# Side-chain replacements in a minibinder against a ricin-type lectin domain

The target was a ricin-type beta-trefoil lectin domain protein from Gammaproteobacteria: MIVLRSESSQCLKADKAVAGAKTFVAACDLDQALQRWLLQNSQIQLENTQLCLSVNEISDGQPAVLSNCQKSPKQRWIYRNHSFIVGELALDFTDFPDPIAVFEYHGRANQRWEPLSQLKKLVT

The starting design was an 89-residue minibinder: MPLIDELRAAVDGGDVPGARRAIDQLLPIDVRTLSDAQRRELVDLLQRALRRMRAAGLSFAQRSPAYRLAYGALMDDADYERFRAKVRQ

The target site centred on the strand residues Asp92, Ala101 and Phe103. Loops surrounded them with acidic side chains (Glu7, Asp60, Asp95, Asp98), along with Gly61, Thr94 and the stretch from His106 to Arg112. The binder laid helix 4 across the middle, flanked by helices 3 and 5.

All structures and effects described here came from computation, with no experimental measurement. Each variant was built on the best design so far, called the baseline, and compared with it. Replaced residues always belong to the binder, and the partners they touch belong to the target.

## Variant 1: Ala61→Leu and Arg84→Gln

Ala61, in helix 4, sat against target Gly61. Arg84, in helix 5, hydrogen-bonded to the backbone of Thr94 and lay against Thr94 and Asn110.

This variant was predicted to bind less strongly, so the starting design stayed. No reliable binding arrangement emerged. Leucine may have crowded a close approach, or glutamine may have lacked arginine's reach and charge.

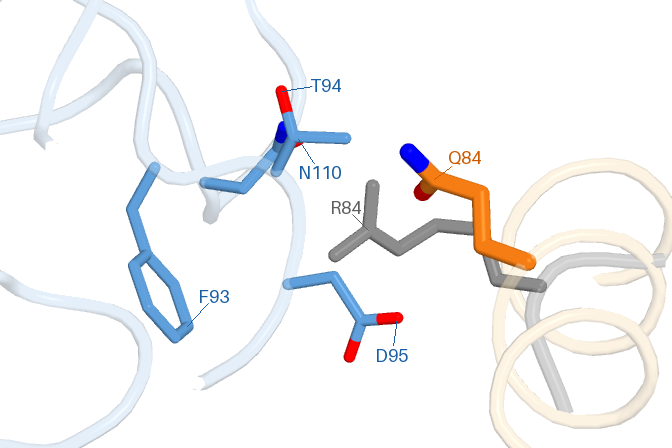
Arg84→Gln, overlaid on the earlier pose near target Phe93, Thr94, Asp95 and Asn110, with the old side chain gray, the new one orange and target residues blue. The close-ups each come from a single predicted structure, whose polar contacts are dashed; the text goes by what most predictions agree on, which may be fewer bonds.

## Variant 2: Ser64→Val and Leu74→Met

Ser64, in helix 4, touched target Asp60 and Phe103. Leu74, in the following loop, had no consistent partner.

In terms of predicted binding, the pair was an improvement and became the baseline. Val64 rested on Gly61 and Phe103, while Met74 lay along Arg108 and made a backbone hydrogen bond to it. Binder Tyr71 gained hydrogen bonds to Asp92 and Arg108, although binder Asp77, Tyr80 and Arg84 lost polar contacts. A small nonpolar group plausibly suited Phe103's ring, but either replacement could have supplied the gain.

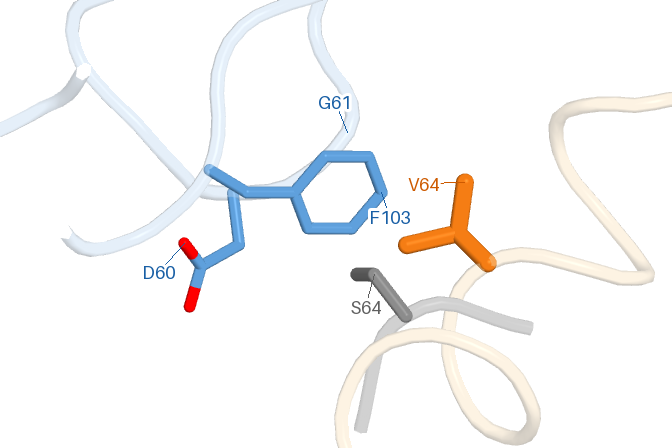
Ser64→Val beside target Asp60, Gly61 and Phe103.

## Variant 3: Tyr67→Lys, Met74→Tyr and Arg84→Asn

Tyr67, in helix 4, covered target Thr94 and Phe103. Met74 held Arg108, and Arg84 now formed a salt bridge with Glu7.

Together, these replacements decreased the predicted affinity and were dropped. The complex could not be modelled with confidence. Lysine put a charge where a ring had covered Phe103, and asparagine could not form the Glu7 salt bridge; either might have hurt.

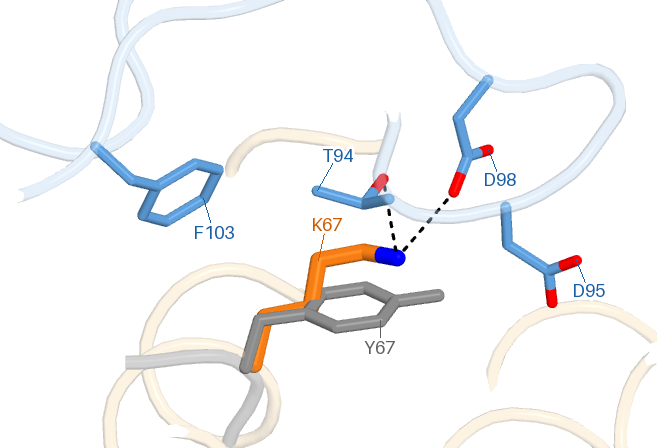
Tyr67→Lys near target Thr94, Asp95, Asp98 and Phe103.

## Variant 4: Arg54→Met, Tyr71→Trp and Met75→Ser

Arg54, in helix 3, formed salt bridges with target Asp95 and Asp98. Tyr71, in helix 4, hydrogen-bonded to Asp92 and Asn110, touched Asp92, Phe103 and His106, and made a backbone hydrogen bond to Arg108. Loop residue Met75 only grazed Arg108.

Versus the baseline, this variant was predicted to be the far stronger binder, and all three replacements were kept. Trp71 retained the bonds to Asp92 and Arg108 and spread across Thr94, Phe103 and His106. Met54 and Ser75 made only glancing contacts, while binder Tyr67 and Asp77 gained hydrogen bonds. Tryptophan, a broad ring system that also donates a hydrogen bond, seemed the likeliest contributor, though it was not tested alone.

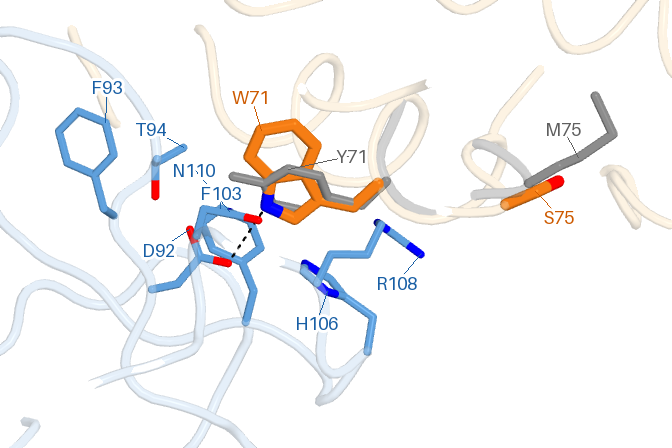
Tyr71→Trp and Met75→Ser with target Asp92, Thr94, Phe103, His106 and Arg108.

## Variant 5: Met54→Arg and Trp71→Thr

Met54 skimmed target Asp95, Phe96 and Pro97. Trp71 bonded to Asp92 and Arg108 and covered Thr94, Phe103 and His106.

This variant was expected to bind much less strongly and was discarded. Arg54 regained its Asp95 salt bridge and reached the Phe96 backbone, but Thr71 kept only His106 and the backbone bond to Arg108. Threonine was apparently too short to fill the space beside Asp92 and Phe103.

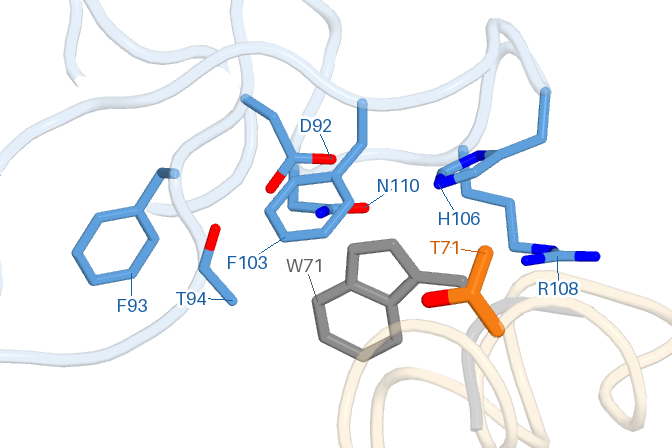
Trp71→Thr near target Asp92, Thr94, Phe103 and His106.

## Variant 6: Met54→Arg, Trp71→Thr and Arg82→Asp

Met54 again started at the fringe near target Asp95, and Trp71 in the middle of the site. Arg82, in helix 5, had no regular partner.

For predicted binding, this was a large step backward, and the baseline stood. Arg54 bonded only to the Phe96 backbone, and Asp82 made no lasting contact. Thr71 again missed Asp92, Thr94 and Phe103, which likely explained much of the loss.

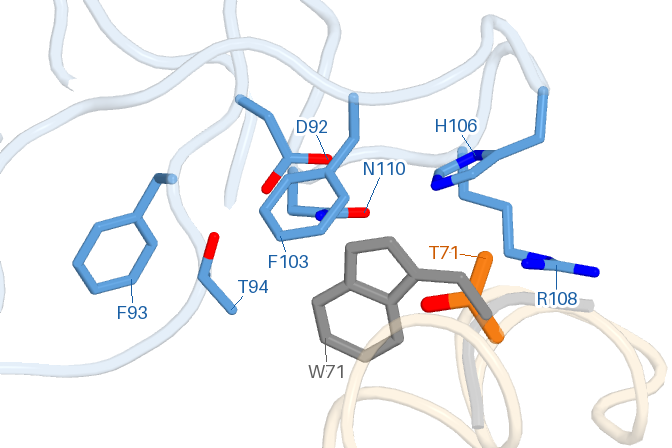
Trp71→Thr with target Asp92, Phe103, His106 and Arg108.

## Variant 7: Phe60→Lys, Trp71→Arg and Val87→Tyr

Phe60, in helix 4, nestled against target Thr94, Asp98, Ala101 and Phe103. Trp71 also covered Thr94 and Phe103, while Val87, in helix 5, brushed Asp95.

The replacements sharply decreased the expected affinity and were not kept. No dependable pose was found. Despite the acidic surroundings, trading two aromatic rings for positive charges probably suited the largely nonpolar centre poorly.

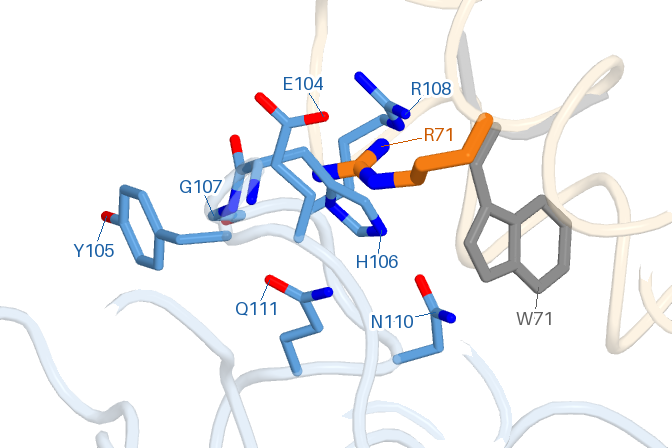
Trp71→Arg, overlaid on the earlier pose near target His106, Gly107, Arg108 and Asn110.

## Variant 8: Gln47→Val and Met54→Arg

Both positions lay in helix 3. Gln47 had no persistent target contact, and Met54 lightly touched Asp95, Phe96 and Pro97.

Against the baseline, this variant was modelled as the stronger binder and took its place. Arg54 bridged Asp95 and Asp98, binder Tyr67 moved its hydrogen bond from Asp95 to Asp98, and binder Arg88 paired with Glu7. Val47 stayed out of the interface. Charge pairing was the likelier benefit, which suggested that variant 4 had gained despite losing Arg54, and that variants 5 and 6 had suffered from losing Trp71.

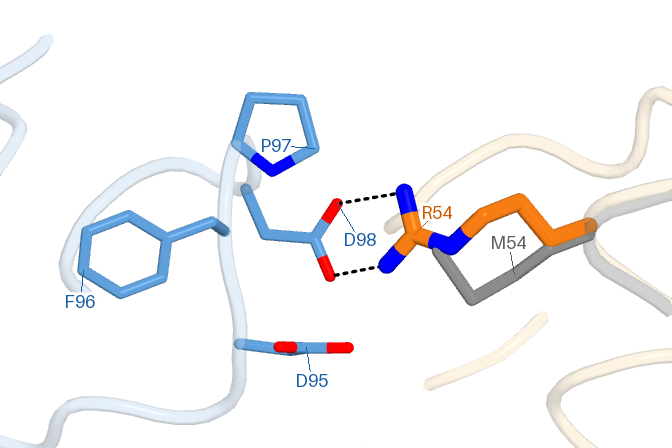
Met54→Arg beside target Asp95, Phe96, Pro97 and Asp98.

## Variant 9: Tyr67→Phe, Trp71→Tyr and Ala78→Glu

Tyr67 covered target Thr94 and Phe103 and hydrogen-bonded to Asp98. Trp71 spanned Asp92, Thr94, Phe103 and His106. Ala78, in helix 5, had no steady partner.

This variant was predicted to bind far less strongly and was set aside. Its placement on the target was uncertain. Phenylalanine lacked the hydroxyl for Asp98 and tyrosine offered less surface than tryptophan, so both may have contributed.

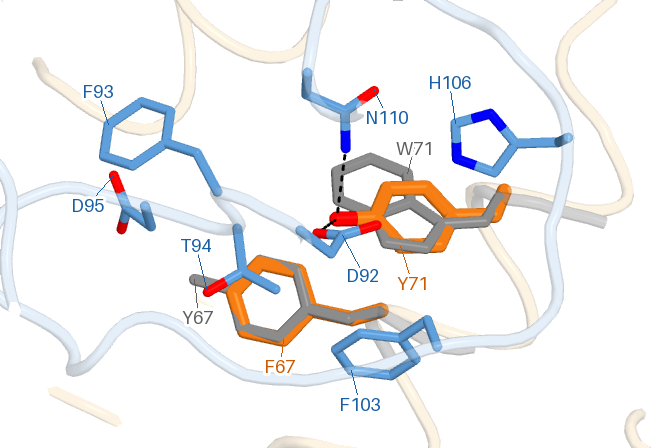
Trp71→Tyr and Tyr67→Phe near target Asp92, Thr94, Asp95 and Phe103.

## Variant 10: Tyr67→Met and Trp71→Tyr

Tyr67 and Trp71 shared target Thr94 and Phe103, bonding to Asp98 and Asp92 respectively.

In modelled binding, this pair was a major step backward, leaving the baseline unchanged. Again no trustworthy pose appeared. Methionine supplied neither ring nor hydroxyl, possibly compounding the effect of a smaller residue at position 71.

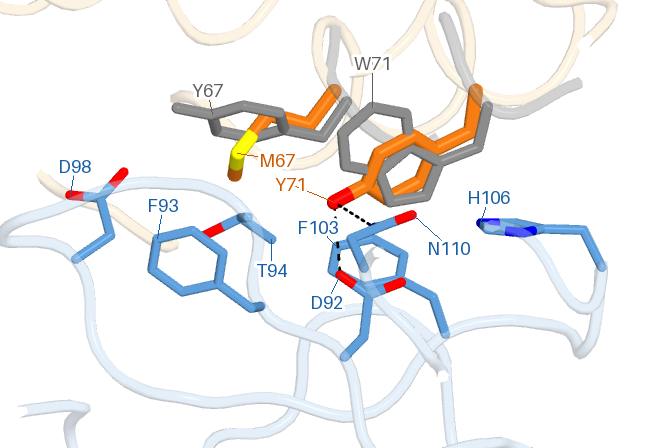
Trp71→Tyr and Tyr67→Met near target Asp92, Thr94, Asp98 and Phe103.

## Variant 11: Val64→Ala and Trp71→Tyr

Val64 touched target Gly61 and Phe103, while Trp71 reached from Asp92 and Thr94 to Phe103 and His106.

These replacements greatly decreased the computed affinity and were dropped. Ala64 lost Gly61. Tyr71 kept Phe103, His106 and the backbone bond to Arg108 but lost Asp92 and Thr94. Binder Arg54 and Phe60 also let go of Asp98. Shrinking both side chains seemingly loosened the fit, even though binder Phe60 and Ala61 picked up Gly61.

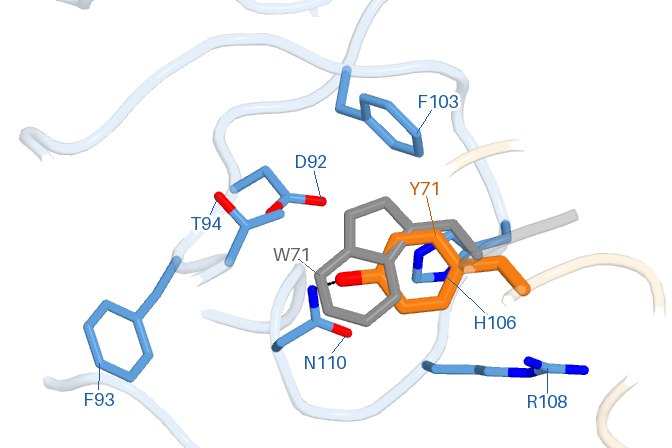
Trp71→Tyr with target Asp92, Thr94, Phe103 and His106.

## Variant 12: Arg54→Lys, Val64→His and Trp71→Gln

Arg54 paired with target Asp95 and Asp98, Val64 sat on Gly61 and Phe103, and Trp71 filled the space beside Asp92.

Versus the baseline, this variant was expected to be a far weaker binder and was discarded. It had no well-defined pose. Lysine preserved the charge, but bulky histidine and nonaromatic glutamine may both have disrupted the fit around Phe103.

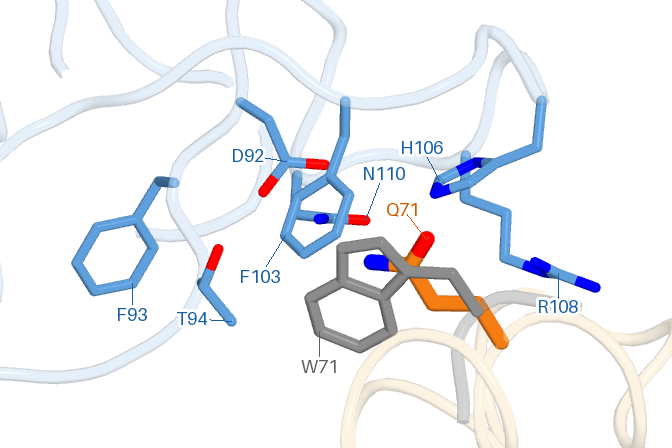
Trp71→Gln near target Asp92, Thr94, Phe103 and His106.

## Variant 13: Tyr80→His and Arg88→Met

In helix 5, Tyr80 lay against target Ser6, Ala109 and Asn110, and Arg88 formed a salt bridge with Glu7.

This variant was computed to bind much less strongly, so the baseline remained. His80 touched only Asn110, and Met88 merely grazed Asp95. A smaller ring and a lost charge plausibly weakened this flank, though their shares could not be separated.

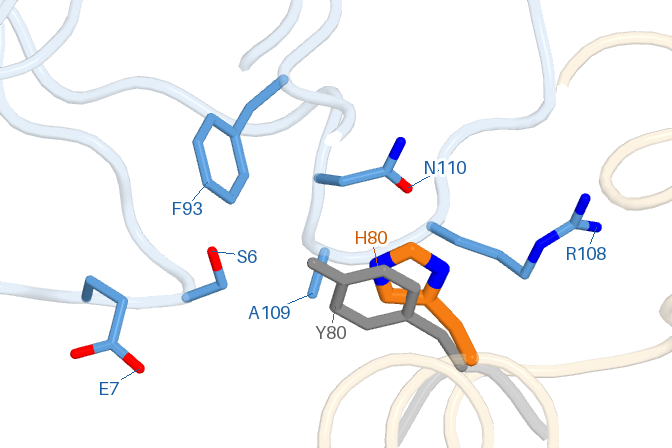
Tyr80→His near target Ser6, Glu7, Ala109 and Asn110.

## Variant 14: Phe83→Tyr

Phe83, in helix 5, made only slight contact with target Thr94.

In terms of predicted binding, this replacement was an improvement and was carried forward. Tyr83 touched Thr94 just as lightly, so the contacts did not explain the gain from the added hydroxyl.

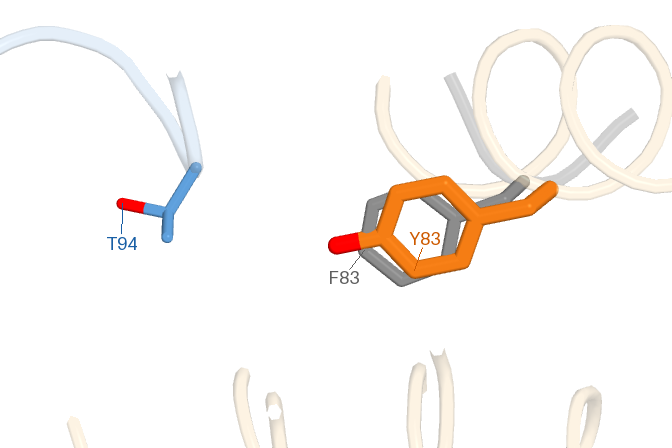
Phe83→Tyr beside target Thr94.

## Variant 15: Asp76→Gln

Asp76, in the loop before helix 5, brushed target Arg108.

The replacement markedly decreased the predicted affinity and was not kept. Gln76 had no stable partner, and the binder shifted: Val64 left Phe103, and Trp71 lost its hydrogen bonds to Asp92 and Arg108. Aspartate often caps the start of a helix, so it may have held this region in shape.

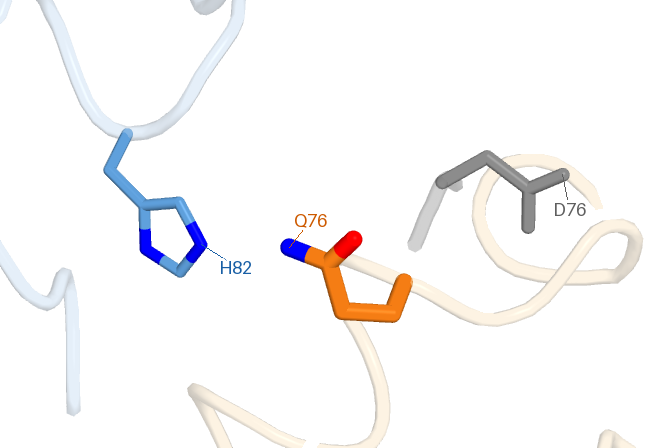
Asp76→Gln near target His82, with the old binder overlaid on the new pose.

## Variant 16: Arg68→Met

Arg68, in helix 4, lay against target Asp60 and formed a salt bridge with it.

Compared with the baseline, this variant was modelled as a far weaker binder and was dropped. It could not be placed reliably. Methionine was long and flexible like arginine but uncharged, pointing to the salt bridge as an important anchor.

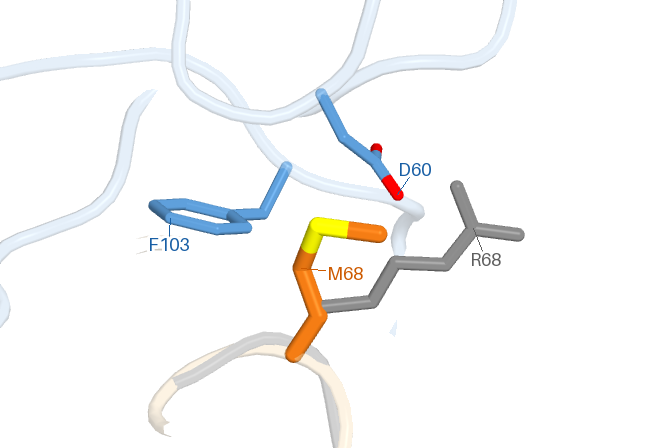
Arg68→Met, overlaid on the earlier pose near target Asp60 and Phe103.

## Variant 17: Val64→Gly and Asp76→Glu

Val64 rested on target Gly61 and Phe103, and Asp76 lightly touched Arg108.

This variant was predicted to bind far less strongly and was discarded. No convincing pose resulted. Glycine removed the side chain facing Phe103 and could have destabilized helix 4. Glutamate kept the charge but, like glutamine, might have been too long to shape the loop.

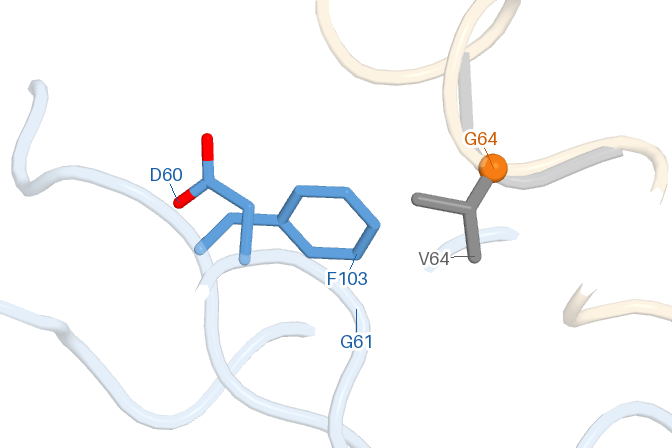
Val64→Gly, overlaid on the earlier pose near target Asp60, Gly61 and Phe103.

## The final design and what the target wants

The best design overall was variant 14: MPLIDELRAAVDGGDVPGARRAIDQLLPIDVRTLSDAQRRELVDLLVRALRRMRAAGLSFAQRVPAYRLAWGAMSDDADYERYRAKVRQ

It carried Gln47→Val, Ser64→Val, Tyr71→Trp, Leu74→Met, Met75→Ser and Phe83→Tyr. Its interface was modelled confidently, and it was predicted to bind far better than the start.

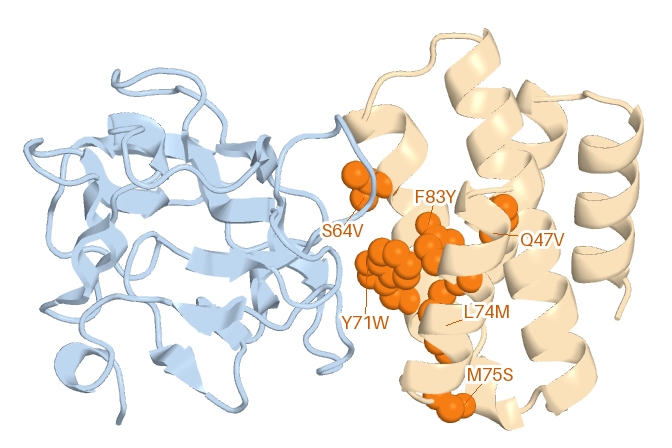
The final complex, with the target pale blue, the binder pale orange and side chains differing from the start as orange spheres.

The predictions favored an aromatic core on helix 4, with Phe60, Tyr67 and Trp71 covering target Thr94 and Phe103, and a compact Val64 beside them. Tyr67 and Trp71 also donated hydrogen bonds to target Asp98 and Asp92. Around that core, the predictions favored arginines facing the target's acidic loops: Arg54 to Asp95 and Asp98, Arg63 to Asp98, Arg68 to Asp60, and Arg84 to Glu7. On the flank, binder Met74, Asp77 and Tyr80 held the target's Arg108–Arg112 loop. Binder Asp76 and Tyr83 were preferred despite their minimal contact.

The predictions disfavored neutralizing Arg68, lengthening Asp76, shrinking Trp71, Val64 or Tyr80, and putting charges in the aromatic core. Of these, only Arg68→Met and Asp76→Gln were tested alone; the rest were inferred from combined replacements.